Designing a minibinder against a Hyphomicrobiales DUF1036 protein

Tryptophan, with its broad indole ring, stands out at the site considered here, where two copies sit about one helical turn apart. The target is a DUF1036 domain-containing protein from Hyphomicrobiales, possibly a single domain of it, and the binder has 90 residues. All structures and binding outcomes here are computed, not measured.

Target sequence: MAHGGQAEAAFRVCNQSVTLYNVAIGAEIDKKFATEGWWTLPGNTCVTPIKEDLTDLKLRYVYIYATTATGDSAFEGNWDMCVDTKRFKIEKVQDQPWDCWVRGLVQAKFKEVDTGDTGSWTVFIRPDDKP

Starting binder: QELFLDLWKIDPNKKITKEQVRIFLKAASSGEVFDSKKGRKLAIDLAVRVMKQFGISEEELEEAYKNFTKLPNPFLARMLMSIFEKFLNQ

Here is the predicted structure of the unmutated complex.
């Protein structure tokens, strides 16, 4: 069924802090896993790295990395993946932890986001809290 | 500088210890190690030896070395830190 209105955002990242971040994502589309960046994400703005409906892309798990110019990460991630210092799209070649280093790429820790098989998802970068 | 603390012992088969890496990182914390050709080479050589201890093949180590020598200092520093951090956290 064709629909005249487009979904506004399938996978959206919104920055609720005042700190500028650069965002990268990892996703498997058509059985090819790749990381892609950078989306510049100023404070109090949103970006939409994936515009298509997540269920149409068969994406349940999306991986996110967001970093400041000084290397401070917005998320606590556990998944080592490759990024570059310039705009990039990097297809994964092998599942070895040193793959990034051998290719001259930088290893970063991405957070796994479970979208729950929904068509759209929004990730928030919250203001910093003190304990 | 503590960099001259003989990271490069005569025996190339001697394993790098976590303590040796920690000493290097303290000495390199200012970033000035990458401002000299000698310091840059020492950092790269240490990283490649650590990678060898991960069981990375000689073919892959040579490719990594080639790529490391081409990287501008800010990018090299970030990559080397990820290697050392991985080693220290094993």
């Amino acid at each position: 069924m064709a629909h005249g209105g487009q979904a506004e955002a399938a996978f959206r990242v919104c920055n609720q802090s005042v700190t500028l971040y650069n965002v990268a994502i990892g996703a498997e589309i058509d059985k090819k896993f790749a990381t892609e960046g950078w989306w510049t994400l100023p404070g109090n703005t949103c970006v939409t790295p994936i515009k298509e409906d997540l269920t149409d892309l068969k994406l349940r798990y999306v991986y996110i990395y967001a970093t400041t110019a000084t290397g401070d990460s917005a998320f606590e991630g556990n998944w080592d993946m490759c990024v570059d210092t310039k705009r990039f799209k990097i297809e994964k070649v092998q599942d070895q932890p040193w793959d990034c280093w051998v290719r001259g790429l930088v290893q970063a820790k991405f957070k796994e986001v479970d979208t729950g098989d929904t068509g759209s998802w929004t990730v928030f970068i919250r203001p910093d809290d003190k304990p | 500088q503590e960099l001259f603390l003989d990271l490069w012992k005569i025996d190339p088969n001697k394993k790098i210890t976590k303590e040796q890496v920690r000493i290097f990182l303290k000495a390199a914390s200012s970033g000035e190690v990458f401002d000299s050709k000698k310091g840059r080479k020492l950092a790269i050589d240490l990283a490649v030896r650590v990678m060898k201890q991960f069981g990375i093949s000689e073919e892959e180590l040579e490719e990594a070395y080639k790529n490391f020598t081409k990287l501008p200092n800010p990018f090299l520093a970030r990559m080397l830190m990820s290697i050392f951090e991985k080693f220290l956290n094993q």

The target's Trp98, Trp101, Val102 and Arg103 are helical, with loops and strands nearby. Every mutation is in the binder and is made on the best design so far. The starting design has no reliably predicted position on the target.

1. Problem: What follows from mutating Ala64 to Gly in helix 4 and Lys86 to Gln in helix 5? Solution: The design is predicted to bind worse. Neither version docks convincingly, so contacts offer no explanation, though glycine tends to loosen helices.

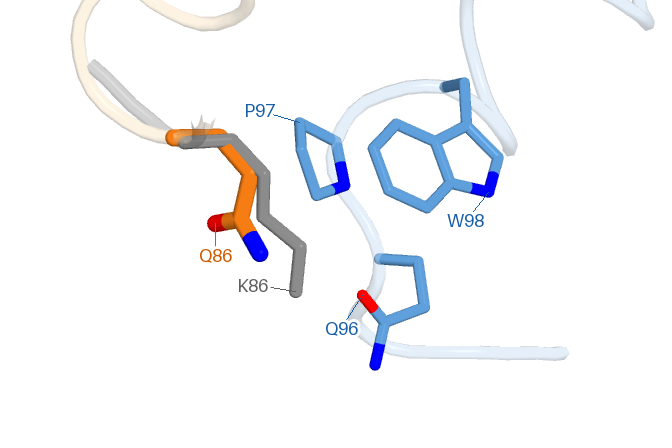
Lys86 to Gln near target Gln96, Pro97 and Trp98, with the old binder overlaid on the new pose; old side chains are gray, new ones orange and target residues blue. Throughout, dashed lines are the polar contacts of just the one model drawn; only those that persist from model to model count as bonds in the text.

2. Problem: What does Asn67 to Asp, in helix 4, do alone? Solution: It is expected to reduce affinity. A neutral amide becomes a negative charge of similar shape, but without a dependable pose the cause stays unknown.

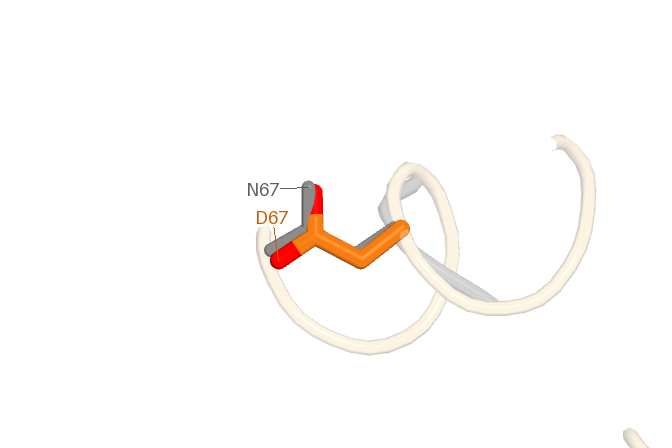
Asn67 to Asp, with the old binder overlaid on the new pose and no target residue close enough to draw.

3. Problem: How does a design fare with Glu60 to Asp, Glu63 to Leu and Phe68 to Gly in helix 4, plus Met79 to Glu in helix 5? Solution: Worse binding is predicted. Two large nonpolar side chains disappear, which might weaken the fold, but there are no trustworthy contacts to compare.

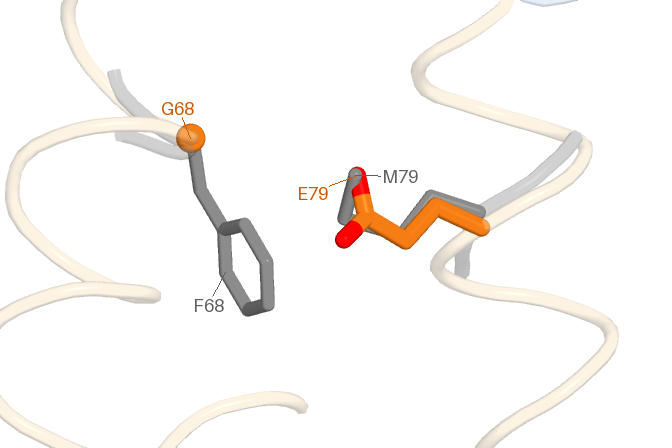
Met79 to Glu and Phe68 to Gly, with the old binder overlaid on the new pose and no target residue within drawing range.

4. Problem: What about Phe54 to Ile in helix 3 with Arg78 to Gly in helix 5? Solution: The pair is expected to reduce affinity. An aromatic ring and a long charged side chain go together, and the still uncertain docking implicates neither in particular.

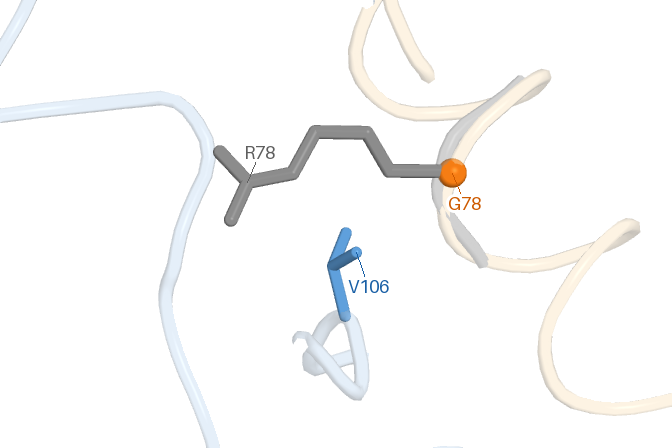
Arg78 to Gly near target Val106, with the old binder overlaid on the new pose.

5. Problem: What is the effect of Glu60 to Val in helix 4? Solution: This design is predicted to bind worse. Valine suits helices less well and lacks glutamate's hydrogen-bonding group, but no settled interface shows whether either matters.

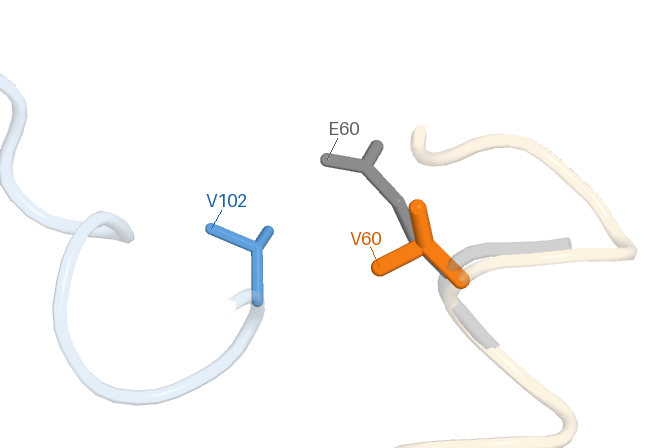
Glu60 to Val near target Val102, with the old binder overlaid on the new pose.

6. Problem: What comes of Met51 to Glu in helix 3, Glu60 to Lys in helix 4, and Phe75 to Tyr and Ile83 to Leu in helix 5? Solution: Predicted affinity falls. Two conservative swaps accompany a new charge and a reversed one, and the pose remains unresolved. The starting design is still the best so far.

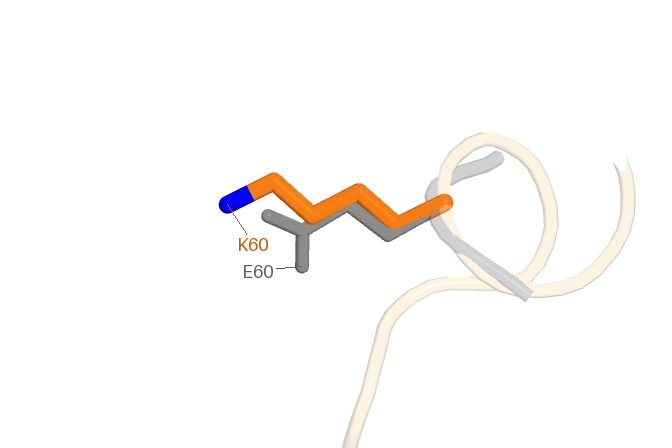
Glu60 to Lys, with the old binder overlaid on the new pose and no target residue near enough to show.

7. Problem: How do Phe75 to Tyr and Ile83 to Met, both in helix 5, perform together? Solution: They are expected to enhance affinity, and both are carried forward. A credible pose appears, with Tyr75 against target Thr85 and Met83 against target Trp101. Flexible methionine may mould itself to the indole, while tyrosine offers a partly polar ring to threonine. Neither mutation is isolated, and design 6 shows that Tyr75 does not guarantee a gain.

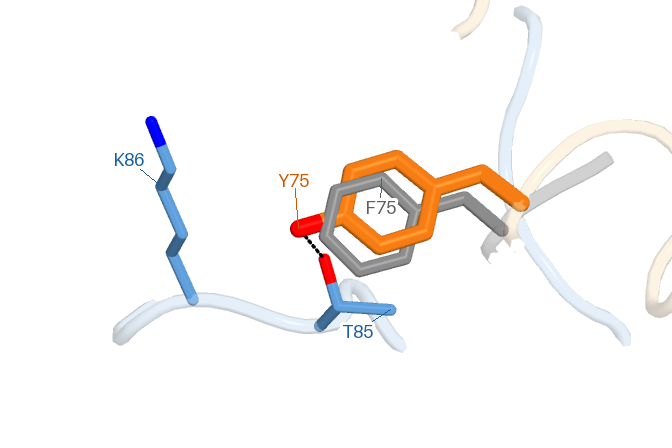
Phe75 to Tyr beside the target's Thr85 and Lys86.

8. Problem: What happens with Ile56 to Val in a loop, Phe68 to His in helix 4, and Tyr75 to Phe and Lys86 to Pro in helix 5? Solution: The design is predicted to bind far worse, and loses its defined pose. Ile56 had rested on target Trp98 and Val102, Phe68 on Trp101, and Tyr75 on Thr85. Lys86 had formed a salt bridge with target Asp80 and touched Pro97 and Trp101. Proline may distort helix 5, but all four mutations disturb contacts.

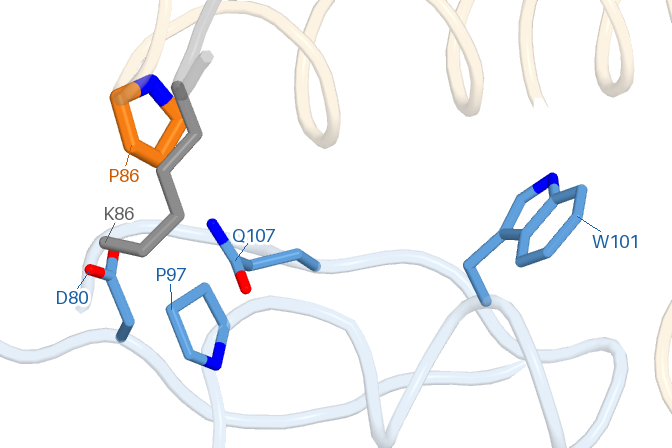
Lys86 to Pro among target Asp80, Pro97, Trp101 and Gln107.

9. Problem: What does the loop mutation Leu71 to Phe do? Solution: It is expected to reduce affinity sharply. Leu71 only grazes target Gly104, which hardly explains why docking becomes unreliable. Perhaps leucine's particular shape helps position the binder's loop.

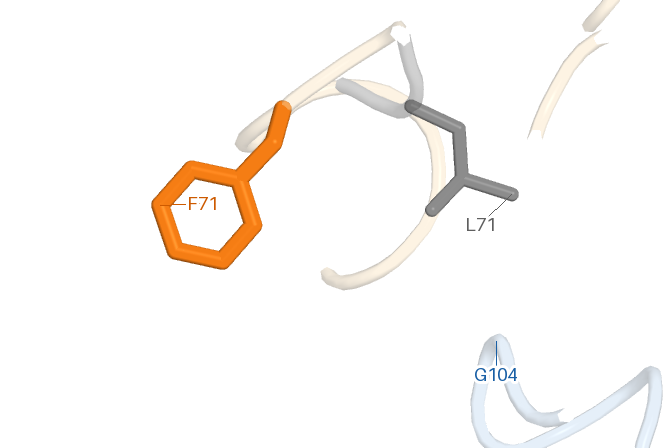
Leu71 to Phe next to target Gly104.

10. Problem: How does Met51 to Trp, in helix 3, change the prediction? Solution: Much worse binding is predicted. Met51 lies against target Trp101 and Val102, whereas the mutant finds no convincing placement. The space probably suits a pliable nonpolar chain better than a rigid double ring.

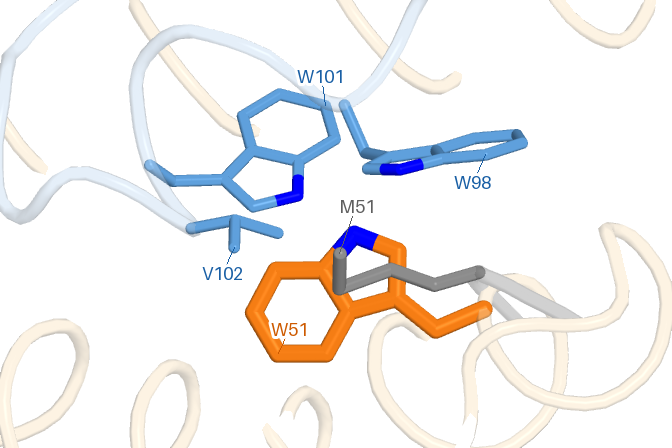
Met51 to Trp beside target Trp98, Trp101 and Val102.

11. Problem: What results from Phe54 to Ser in helix 3 and Asn67 to Glu in helix 4? Solution: Expected affinity drops steeply, and the pose becomes uncertain. Phe54 had covered target Trp98 and Trp101, a job for which serine is probably too small. Asn67 had hydrogen-bonded to the backbone of target Val102 and touched Arg103 and Gly104. Glutamate lacks its amide donor, so either mutation could be responsible.

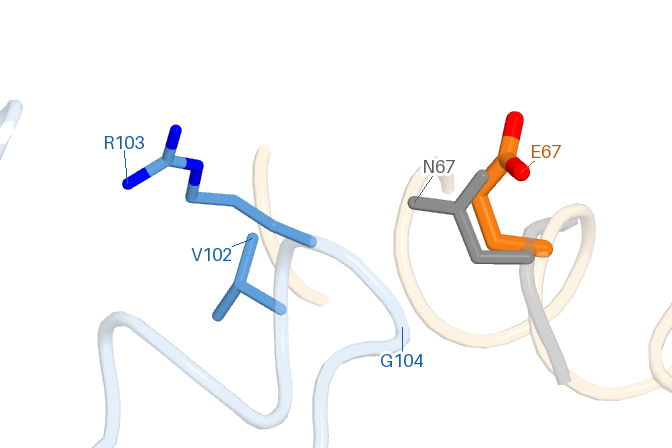
Asn67 to Glu near target Val102, Arg103 and Gly104, with the variant overlaid on the earlier pose.

12. Problem: What follows from Phe54 to Pro in helix 3, Glu60 to Leu and Ala64 to Met in helix 4, and Met79 to Gln in helix 5? Solution: This design is predicted to bind far worse, with no dependable docking. Phe54 and Met79 had both met target Trp101, Glu60 had touched Val102, and Ala64 had brushed both. Proline may break helix 3, and glutamine puts a polar group against the indole.

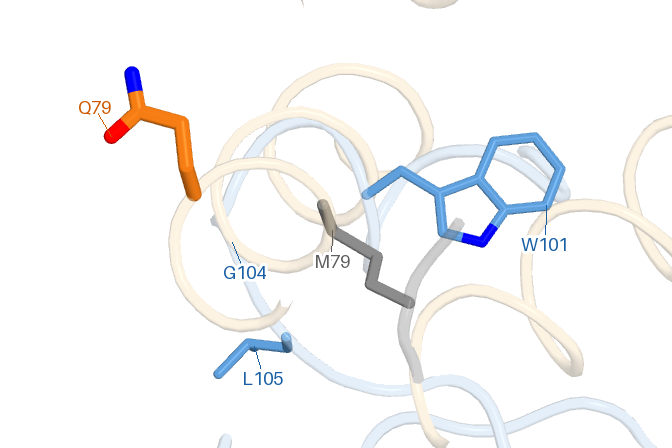
Met79 to Gln near target Trp101, Gly104 and Leu105, with the variant overlaid on the earlier pose.

13. Problem: How does a design fare with Phe54 to Ile in helix 3, Glu63 to Ile and Ala64 to Arg in helix 4, and Met83 to Phe in helix 5? Solution: A large loss of affinity is predicted, and the pose is lost. Glu63 and Ala64 had lightly touched target Val102, where arginine may be too bulky. The Phe54 and Met83 contacts with target Trp101 also change, so the blame cannot be assigned.

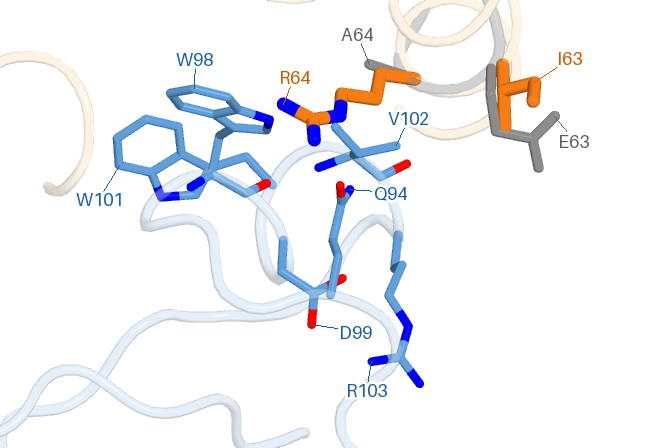
Ala64 to Arg and Glu63 to Ile near target Trp98, Trp101, Val102 and Arg103, with the variant overlaid on the earlier pose.

14. Problem: What does Leu71 to Asp do in the loop? Solution: The mutant is predicted to bind much worse and has no clear pose. The faint contact with target Gly104 again explains little. Since both a larger ring and a smaller acid fare badly, this position seems to need leucine's shape as well as its nonpolar character.

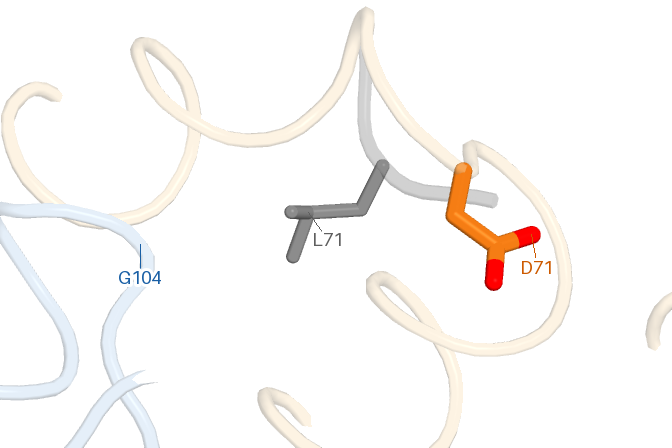
Leu71 to Asp near target Gly104, with the variant overlaid on the earlier pose.

15. Problem: What comes of Met51 to Phe in helix 3, Ile56 to Tyr in a loop, Asn67 to Asp in helix 4 and Lys86 to Ala in helix 5? Solution: Together they are expected to reduce affinity greatly, and docking turns doubtful. Two rings replace side chains that lay against target Val102 and the tryptophans, possibly crowding them. Aspartate also gives up the amide of Asn67, and alanine cannot bridge to target Asp80.

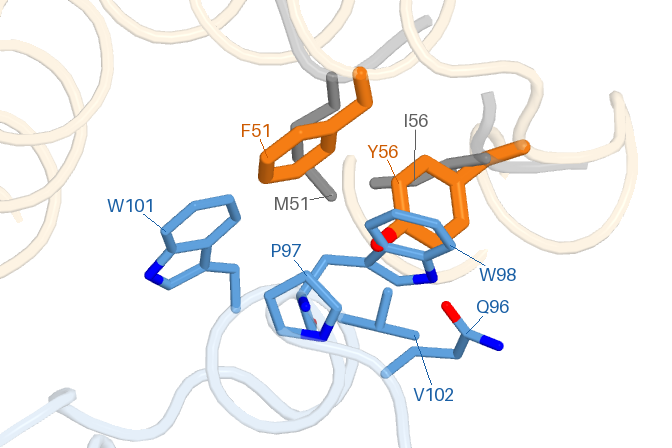
Ile56 to Tyr and Met51 to Phe near target Pro97, Trp98, Trp101 and Val102, with the variant overlaid on the earlier pose.

16. Problem: What about Leu71 to Met in the loop with Met79 to Phe in helix 5? Solution: Far worse binding is predicted, without a reliable pose. Phenylalanine may not fit where Met79 met target Trp101. However, the other replacements for Leu71 do comparable harm alone, so either change could suffice.

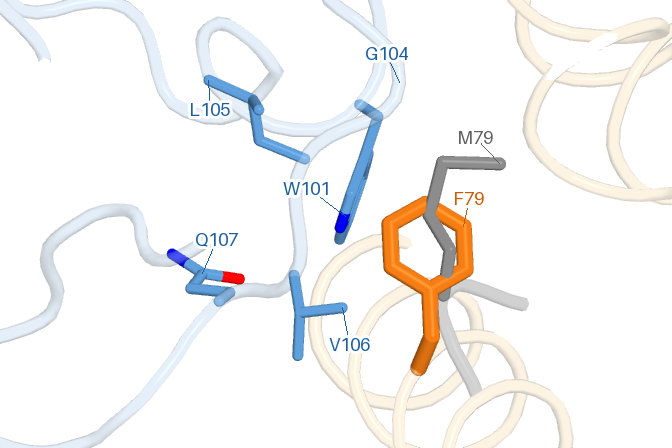
Met79 to Phe among target Trp101, Gly104, Leu105, Val106 and Gln107.

17. Problem: What is the effect of Phe68 to Trp in helix 4? Solution: It is expected to enhance affinity greatly, and this becomes the best design so far. Phe68 simply leaned on target Trp101, whereas Trp68 hydrogen-bonds to that residue's backbone. The indole likely helps by adding an NH donor while remaining large and aromatic, a combination that neither glycine nor histidine offers. Elsewhere, Met51 gains contact with target Trp98, and Glu60 leaves Val102 to pack against and hydrogen-bond with Trp98. The price is Ser82's hydrogen bond to target Gln107 and Lys86's contact with Pro97.

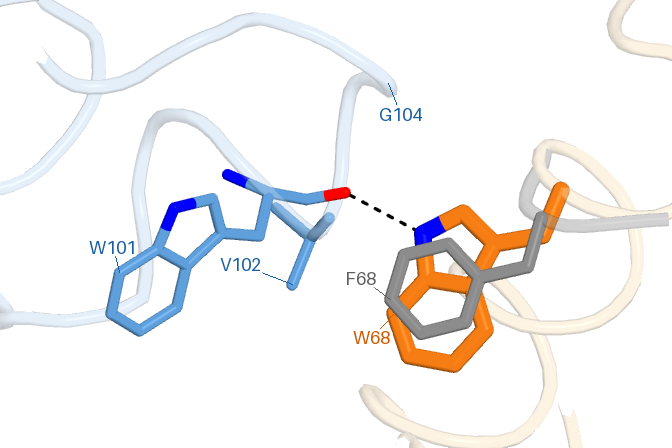
Phe68 to Trp beside target Trp101, Val102 and Gly104.

18. Problem: What happens with Asn13 to Lys and Phe34 to Glu in loops, plus Met79 to Val and Lys86 to Tyr in helix 5? Solution: The design is predicted to bind better, and all four mutations are kept. Positions 13 and 34 make no lasting target contact before or after. Val79 keeps methionine's contacts with target Trp101, Gly104 and Leu105. Tyr86 gives up the salt bridge to target Asp80, but stays on Trp101, reaches Pro97 and removes a positive charge near target Lys109. Better ring packing and less repulsion may outweigh the lost bridge, though no mutation is isolated. Meanwhile, Asn67 gains contact with target Arg103, and Ser82 leaves Val106.

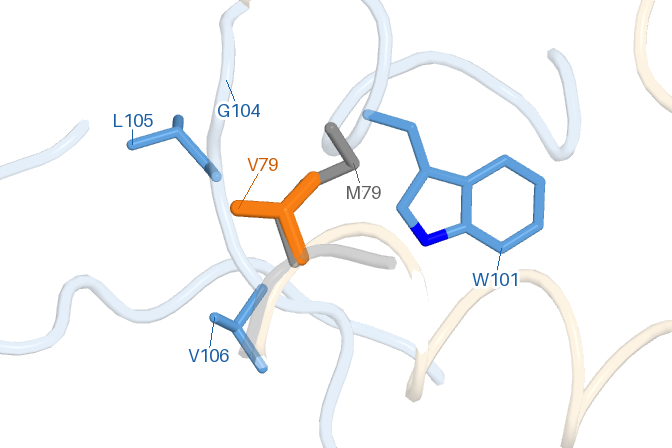
Met79 to Val among target Trp101, Gly104, Leu105 and Val106.

Design 18 is the best overall, with a confidently modelled interface and far better predicted binding than the start. It carries Asn13 to Lys, Phe34 to Glu, Phe68 to Trp, Phe75 to Tyr, Met79 to Val, Ile83 to Met and Lys86 to Tyr.

Final binder: QELFLDLWKIDPKKKITKEQVRIFLKAASSGEVEDSKKGRKLAIDLAVRVMKQFGISEEELEEAYKNWTKLPNPYLARVLMSMFEYFLNQ

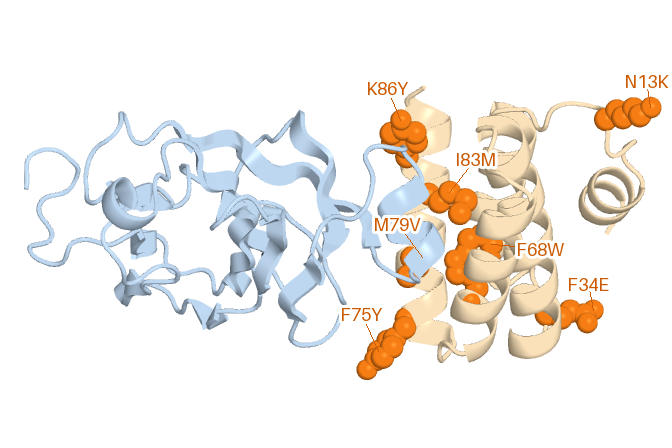
The final complex, with the target pale blue, the binder pale orange and side chains that differ from the start as orange spheres.

The predictions favor a binder that surrounds target Trp101 and Trp98 with well-fitted, largely nonpolar side chains. Flexible Met51 and aromatic Phe54 touch both rings, Ile56 covers Trp98, and Val79, Met83 and Tyr86 meet Trp101. Glu63 and Ala64 border target Val102, while Leu71 lies against Gly104 and Tyr75 against Thr85.

They also favor hydrogen bonds around this patch, above all from binder Trp68 to the backbone of target Trp101, the only gain traced to a single mutation. Asn67 supplies an amide to the backbone of target Val102, Glu60 bonds to Gln94 and Trp98, Arg78 to Thr85, and Ser82 to Trp101 and the backbone of Gln107.

Single mutations argue against tryptophan at binder position 51 and phenylalanine or aspartate at 71, and, before any pose is established, against valine at 60 and aspartate at 67. On weaker evidence from combined mutations, the predictions also disfavor replacing Phe54, enlarging Ala64, putting polar or aromatic residues at 79, and placing glycine or proline in the interface helices.